Shaping a nanobody against a bacterial thioredoxin

The target is a thioredoxin family protein from Pseudomonadota, possibly one domain of a longer chain. The site of interest spans its Trp-Cys-Pro-Pro-Cys motif and the neighbouring loops and helical turns.

Target sequence: MMSVQAINQQQFTELQTLKQGVQLYRFWAPWCPPCRAMGPIYEQVAEMLGTKALFGEVNVDEEPTLSAAHAIRSIPTLVIYKDGSEVKRFSGLMNAKDLQALTEQYL

Starting nanobody, numbered sequentially along its chain: QVQLQESGGGLVQAGGSLRLSCAASGSISSIYVSGWYRQAPGKQRELVAHSPSGGPPIYADSVKGRFTISRDNAKNTVYLQMNSLKPEDTAVYYCNAYVFTGYSEFEEYWGQGTQVTVSS

Backbone model:
């Protein structure tokens, strides 16, 4: 079973209805080389922390409305939710150590 | 230098048609035109049509069946065919793109906009 989950609008709504826990959403596109470079990094951290947080990804080509609702102005962009509220966002490429440390701050 | 040039706007009677064009200058690897948004006075900018790289076009519900987005990759140009126009379609129409800045990300970029006015 894959640790990273592709998220559409309906799935986002369902996940945020709980207003509980930690969810990460990575906004990306297949034509974006730095986004593709982040993929293995994100998967690695998801393998390590996936029992403690949801690791989702949103393809901005497939979900422009969801991306616009989050005011995504660059990709890749990571958005972290805790208990139904956005608590952090970061744009650009991040290495696995920094991504893990950032995520752990909100667990 | 990145440049998005919108054209094709203007005044048209309700029921009429217009075709918008958005031409991008630069290589495809440095700029990706994503689609069209619009903004009416006093309102938020809203999605009209999006042309994804690997799937079918996405349209706002209010324009489905009336508007068609298409792409000419050879000309690095995206088009919006607007049929059965209504006064409610009156807005400034902007094309949206992502531009590689030479850093670790693609950044959002907007054209100057083209006015579409639909008289009743």
């Amino acid at each position: 079973m894959m640790s990273v989950q592709a998220i559409n609008q309906q799935q986002f709504t369902e996940l945020q209805t709980l207003k509980q826990g930690v969810q990460l959403y990575r906004f990306w596109a297949p034509w974006c080389p730095p986004c593709r470079a982040m993929g293995p990094i994100y998967e690695q951290v998801a393998e390590m922390l996936g029992t403690k947080a949801l690791f989702g990804e949103v393809n901005v080509d497939e979900e422009p409305t969801l991306s616009a609702a989050h005011a995504i102005r660059s990709i890749p962009t990571l958005v972290i939710y805790k208990d139904g509220s956005e608590v952090k966002r970061f744009s650009g490429l991040m290495n696995a150590k920094d991504l893990q440390a950032l995520t752990e701050q909100y667990l | 230098q990145v440049q998005l040039q919108e054209s094709g706007g203007g005044l048209v009677q309700a029921g009429g048609s217009l075709r918008l064009s958005c031409a991008a200058s630069g290589s495809i690897s440095s700029i990706y035109v994503s689609g069209w948004y619009r903004q009416a006075p006093g309102k938020q900018r809203e999605l009209v049509a999006h042309s994804p790289s690997g799937g079918p076009p996405i349209y706002a519900d209010s324009v489905k069946g009336r508007f068609t987005i298409s792409r000419d990759n050879a000309k690095n140009t995206v088009y919006l065919q607007m049929n059965s126009l209504k006064p409610e379609d009156t807005a400034v129409y902007y094309c949206n793109a992502y531009v590689f800045t030479g850093y670790s990300e693609f950044e959002e970029y907007w054209g100057q906009g083209t006015q579409v006015t639909v008289s009743s």

All structures and binding outcomes here are computed, not measured. Each round changes the nanobody's parent sequence, meaning the best design so far.

Round 1 makes Ser104Asp + Phe106Tyr in CDR3. Neither old residue has assignable contacts, because the starting nanobody has no reliable placement. Against that parent sequence, predicted binding is stronger, and both changes stay. Asp104 rests on target Gly92 and Leu93, hydrogen bonding to the Leu93 backbone. Tyr106 covers target Trp31 through Pro34 and pairs backbones with target Ile75. A carboxylate suits an exposed backbone and a ring suits prolines, so either change could be responsible.

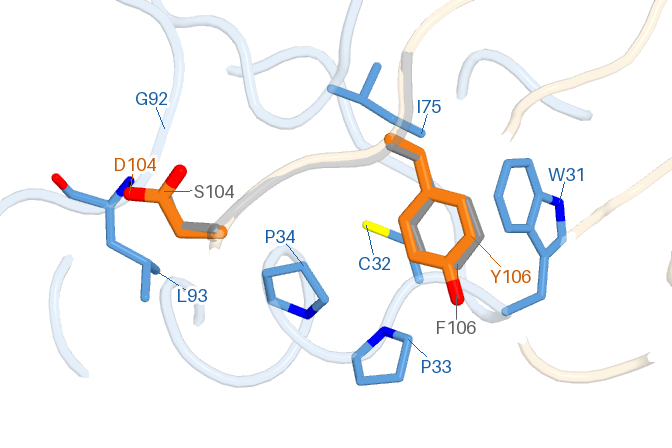
Ser104Asp + Phe106Tyr by target Trp31 to Pro34 and Leu93, with old side chains gray, new ones orange and target residues blue. In every panel, a dashed line is a polar contact in that particular model; the text goes by what most predictions agree on, which may be fewer bonds.

Round 2 tries Asp104Ile + Glu105Gly + Tyr106Leu, replacing both new residues and Glu105, which hydrogen bonds to target Ser74. The predicted consequence is a large loss. The nanobody no longer docks convincingly, perhaps because two hydrogen-bonding side chains and a ring go at once.

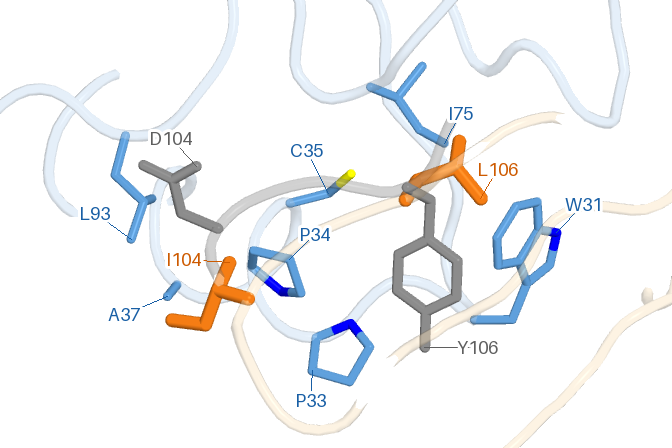
Tyr106Leu and Asp104Ile overlaid on the parent pose, near target Trp31, Pro34 and Leu93.

Round 3 is His50Asp + Tyr98Phe. In CDR2, His50 hydrogen bonds to target Asp61 and touches Pro64, while CDR3's Tyr98 lies against target Trp31 and Ile75. When these changes are introduced, modelled binding declines sharply, leaving no dependable pose. Asp50 would plausibly repel target Asp61, though the lost tyrosine hydroxyl may matter too.

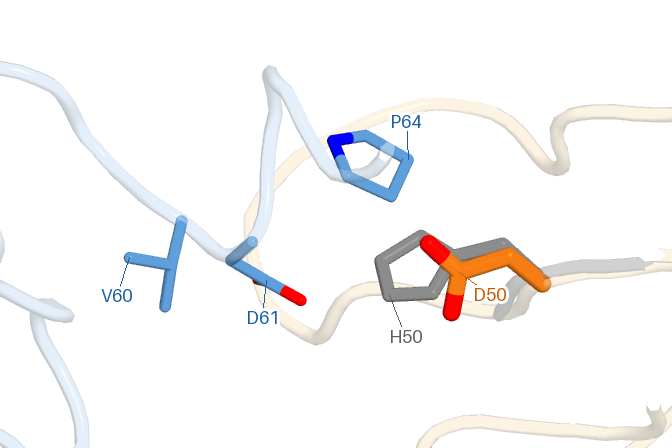
His50Asp overlaid on the parent pose, near target Asp61 and Pro64.

Round 4 shortens two CDR3 acids with Glu105Asp + Glu108Asp. Glu105 bonds to target Ser74, and Glu108 leans on target Arg73 and pairs with its backbone. Following these changes, the nanobody is expected to bind far less tightly. Its placement becomes uncertain despite unchanged charge, suggesting that side-chain reach or backbone preference matters.

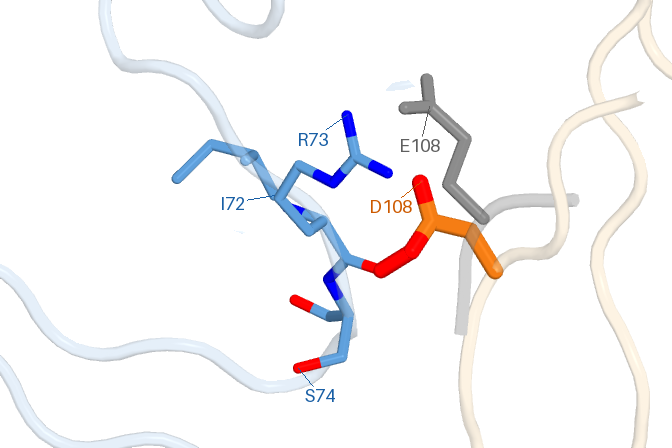
Glu108Asp beside target Ile72, Arg73 and Ser74.

Round 5 tests Tyr106Leu alone, swapping the ring that covers target Trp31 through Pro34. I'd call it a heavy loser for predicted binding. No credible complex forms, so this parent sequence seems to rely on the ring's broad surface.

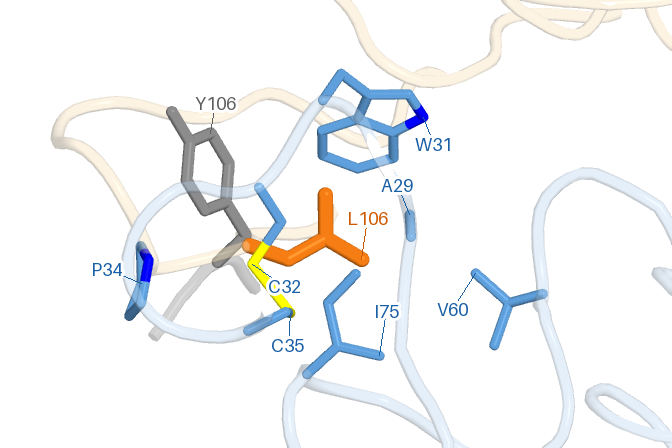
Tyr106Leu overlaid on the parent pose, near target Trp31, Cys32 and Pro34.

Round 6 combines Tyr32Asp + Tyr98Phe + Glu105Gln. CDR1's Tyr32 touches target Trp31, as does Tyr98, and Glu105 bonds to target Ser74. Versus the parent sequence, computed binding is much weaker. The pose is unresolved, and stripping a ring from beside the target's tryptophan is one of several possible causes.

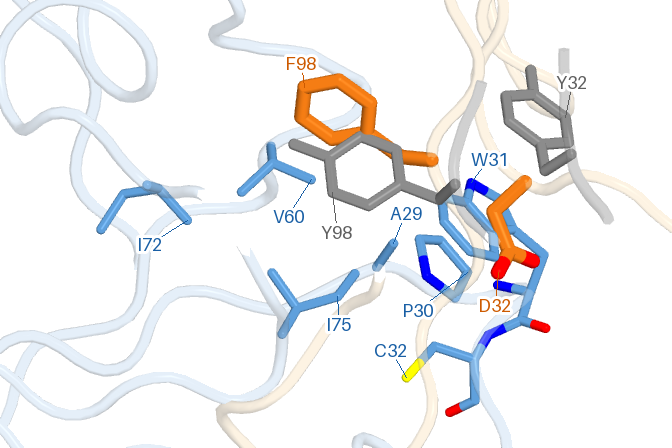
Tyr98Phe and Tyr32Asp overlaid on the parent pose, near target Trp31, Val60 and Ile75.

Round 7 reworks CDR2 with Pro52Val + Gly54Asp + Ile58Thr. Pro52 touches target Asp61, Ile58 touches target Pro64, and Gly54 has no consistent partner. The result is a large predicted loss, with no settled placement. A reshaped loop, an added acid near an acidic patch or thinner nonpolar contact could each explain it.

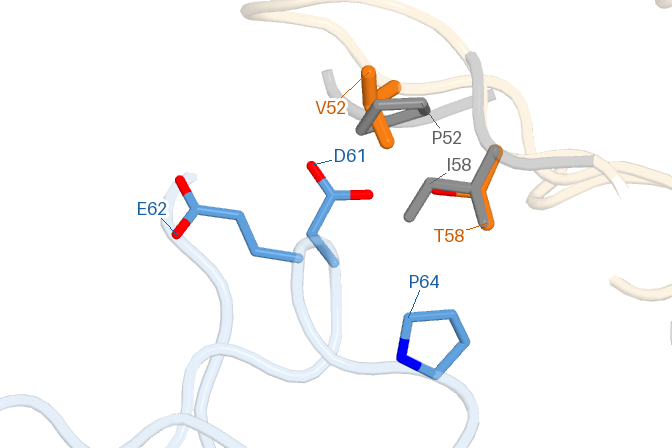
Pro52Val and Ile58Thr overlaid on the parent pose, near target Asp61, Glu62 and Pro64.

Round 8 brings Ile58Lys + Tyr106Phe, at the residues covering target Pro64 and the Trp31 motif, respectively. With them, modelled binding drops steeply and the docking becomes unreliable. Lysine may cover a proline poorly, but its effect cannot be separated from the missing hydroxyl at 106.

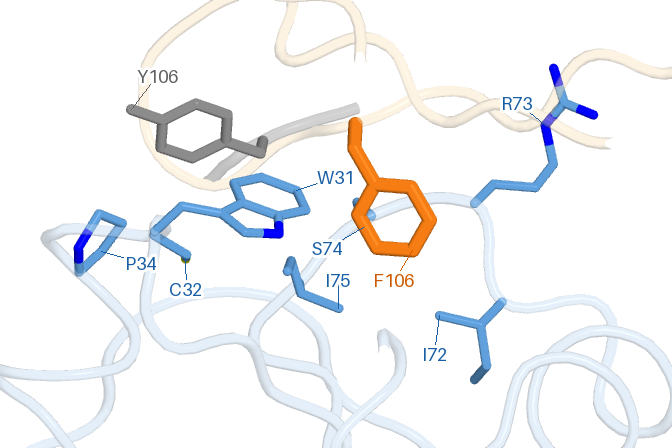
Tyr106Phe near target Trp31, Cys32, Pro34 and Ile75.

Round 9 is Ile58Ser + Glu105Ile + Tyr106Asn, altering the partners of target Pro64, Ser74 and the Trp31 motif. This nanobody is expected to bind much less tightly. It finds no clear pose, probably because two nonpolar contacts turn polar while a hydrogen-bonding group disappears.

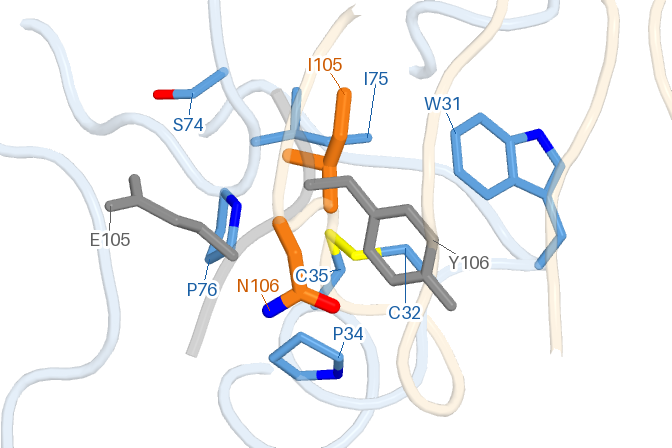
Glu105Ile and Tyr106Asn overlaid on the parent pose, near target Trp31, Pro34 and Ser74.

Round 10 makes His50Ile + Phe100Arg + Glu107Thr. His50 bonds to target Asp61, while in CDR3 Phe100 grazes target Pro34 and Glu107 rests on target Ser74. I'd call the set a big loser in the prediction. No trustworthy pose remains. Isoleucine cannot make histidine's side-chain hydrogen bonds, which is one possible cause among three changes.

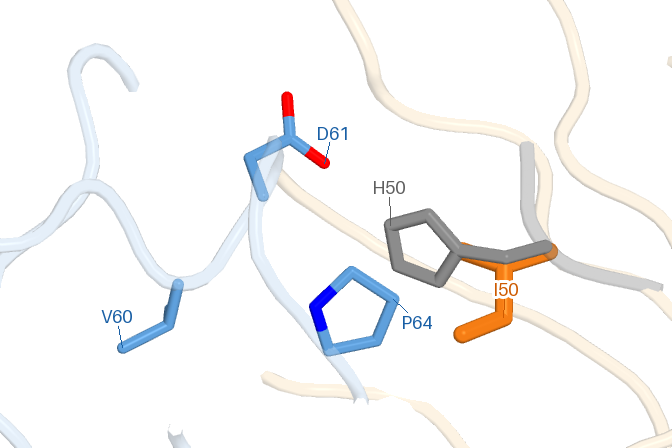
His50Ile overlaid on the parent pose, near target Val60, Asp61 and Pro64.

Round 11 tries Tyr32Arg, at the CDR1 residue touching target Trp31. Against the parent sequence, predicted binding is stronger, and the change is carried forward. Arg32 touches the same tryptophan, so the contacts alone don't explain the gain. A cation may simply suit an electron-rich indole ring.

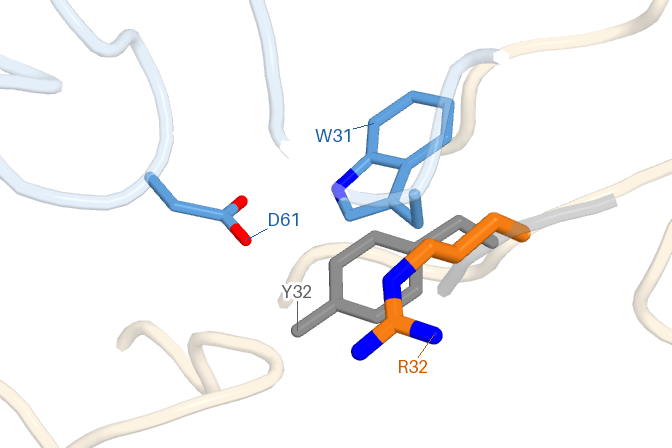
Tyr32Arg near target Trp31 and Asp61.

Round 12 puts Tyr106Leu into this updated parent sequence, where the tyrosine still covers target Trp31 through Pro34. The computed consequence is a large loss. The pose is again uncertain, so Arg32 apparently cannot make up for the smaller side chain.

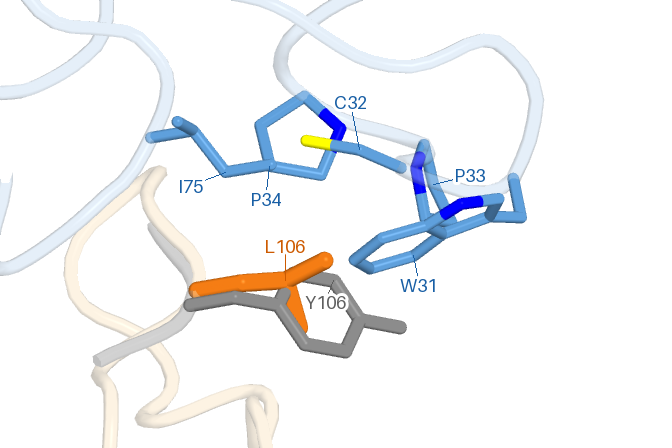
Tyr106Leu near target Trp31 to Pro34 and Ile75.

Round 13 combines Phe100Trp + Tyr106Leu + Glu108Val. Phe100 only brushes target Pro34, Tyr106 spans the motif, and Glu108 lies along target Arg73. When these are introduced, modelled binding improves greatly, and all three join the parent sequence. Trp100 covers both target Pro33 and Pro34. Leu106 gives up Pro33 but keeps the other contacts, and Val108 preserves the backbone pairing with Arg73. Framework Tyr37 now reaches target Ala68, and Glu105 replaces Glu107 in resting on target Ser74. The larger ring at 100 may take over proline coverage and make leucine acceptable, though no change is isolated here.

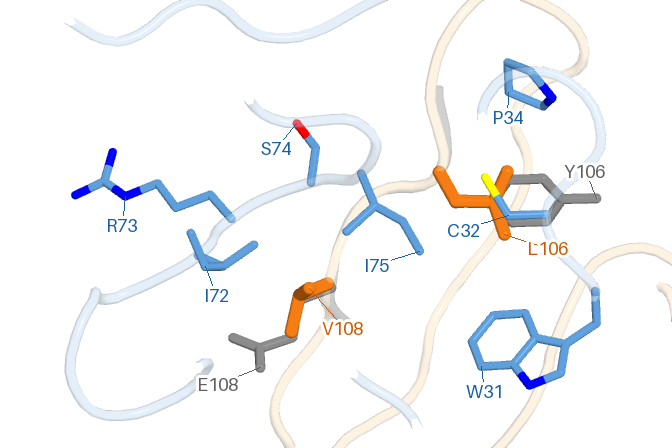
Tyr106Leu and Glu108Val near target Trp31, Pro34, Arg73 and Ile75.

Round 14 is Ile58Lys + Trp100Phe + Glu105Leu. Ile58 touches target Glu62 and Pro64, Trp100 covers both motif prolines, and Glu105 bonds to target Ser74. Following these changes, the nanobody is predicted to bind far less tightly, though it still docks. Lys58 bonds to the target's Glu62 backbone but leaves Pro64, and Phe100 reaches only Pro34. Leu105 touches target Ser74, Ser91 and Gly92 without the hydrogen bond, and the nanobody's Ser53 gains contact with target Trp31. These additions seem not to repay the lost proline coverage and serine bond.

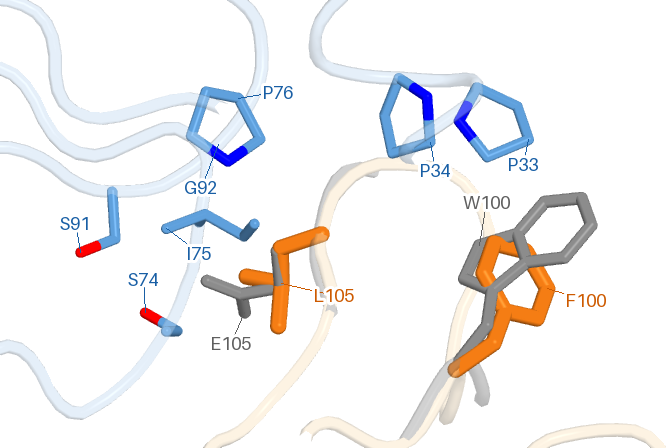
Glu105Leu and Trp100Phe near target Pro33, Pro34, Ser74 and Ser91.

Round 15 tests Val108Ser, at the residue paired with target Arg73. I'd call it a heavy loser for predicted binding. Ser108 keeps the same contacts, so they don't account for the drop. Valine may better hold an extended backbone and cover the nonpolar stem of the arginine, as the earlier glutamate's longer chain could also partly do.

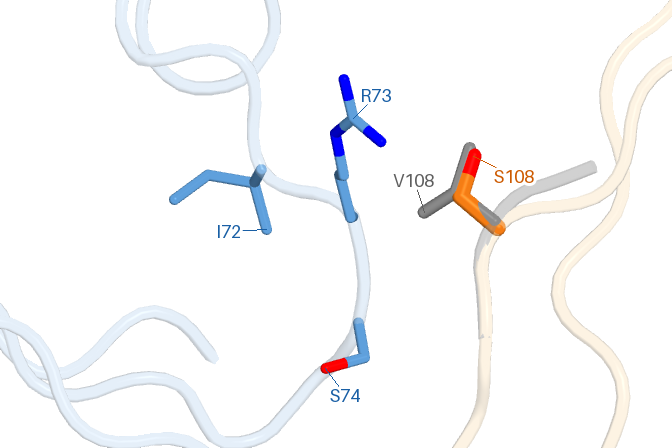
Val108Ser beside target Ile72, Arg73 and Ser74.

Round 16 makes Trp100Tyr + Val108Asp, changing the partners of target Pro33, Pro34 and Arg73. Versus the parent sequence, computed binding is much weaker, with no convincing placement. Tyrosine offers less ring surface and aspartate disfavors extended strands, so either may contribute.

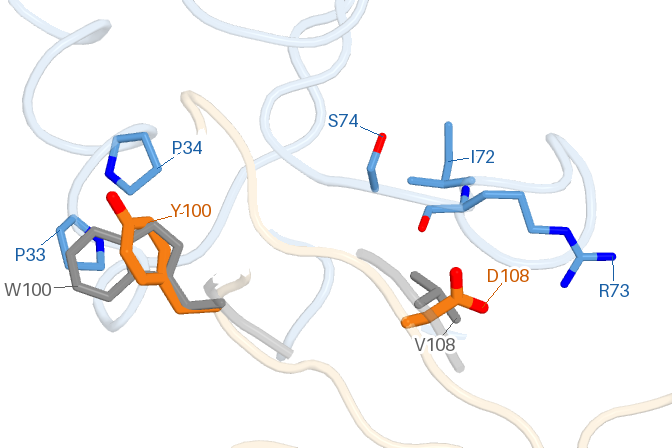
Val108Asp and Trp100Tyr near target Pro33, Pro34 and Arg73.

The best design comes from round 13 and carries Tyr32Arg + Phe100Trp + Ser104Asp + Phe106Leu + Glu108Val relative to the start. It is predicted to bind far better than the starting nanobody, with a confidently modelled interface.

Final sequence: QVQLQESGGGLVQAGGSLRLSCAASGSISSIRVSGWYRQAPGKQRELVAHSPSGGPPIYADSVKGRFTISRDNAKNTVYLQMNSLKPEDTAVYYCNAYVWTGYDELEVYWGQGTQVTVSS

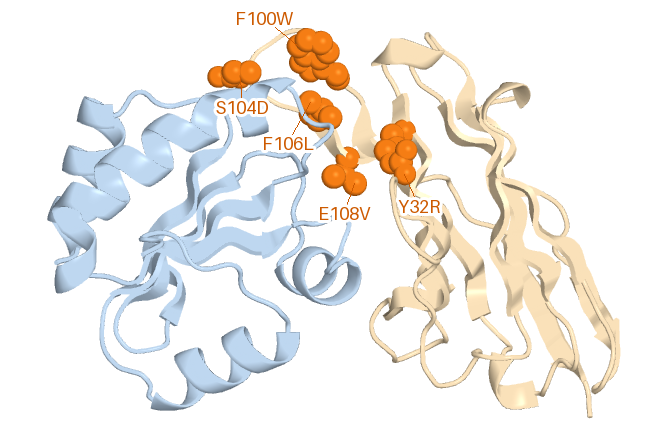
The final complex, with the target pale blue, the nanobody pale orange and side chains that differ from the start as orange spheres.

The predictions favor broad nonpolar coverage of the target's Trp31 to Pro34 motif. The best nanobody supplies it with Trp100 over the prolines, and Leu106, Tyr98 and Arg32 around Trp31. Leucine at 106 succeeds only alongside Trp100 and Val108, and without them tyrosine is preferred. Positions 106 and 108 also pair backbones with target Ile75 and Arg73, with valine clearly favored over serine at 108.

Around that core, the favored design uses polar side chains for hydrogen bonds: Asp104 to the target's Leu93 backbone, Glu105 to target Ser74, and His50 and Ser53 to target Asp61. Ile58 and framework Leu47 cover target Pro64. The predictions argue against acids facing target Asp61, polar replacements at 58, smaller rings at 100, replacing Glu105 and short polar residues at 108. Only the serine at 108 is tested alone among these, so the other warnings are more tentative.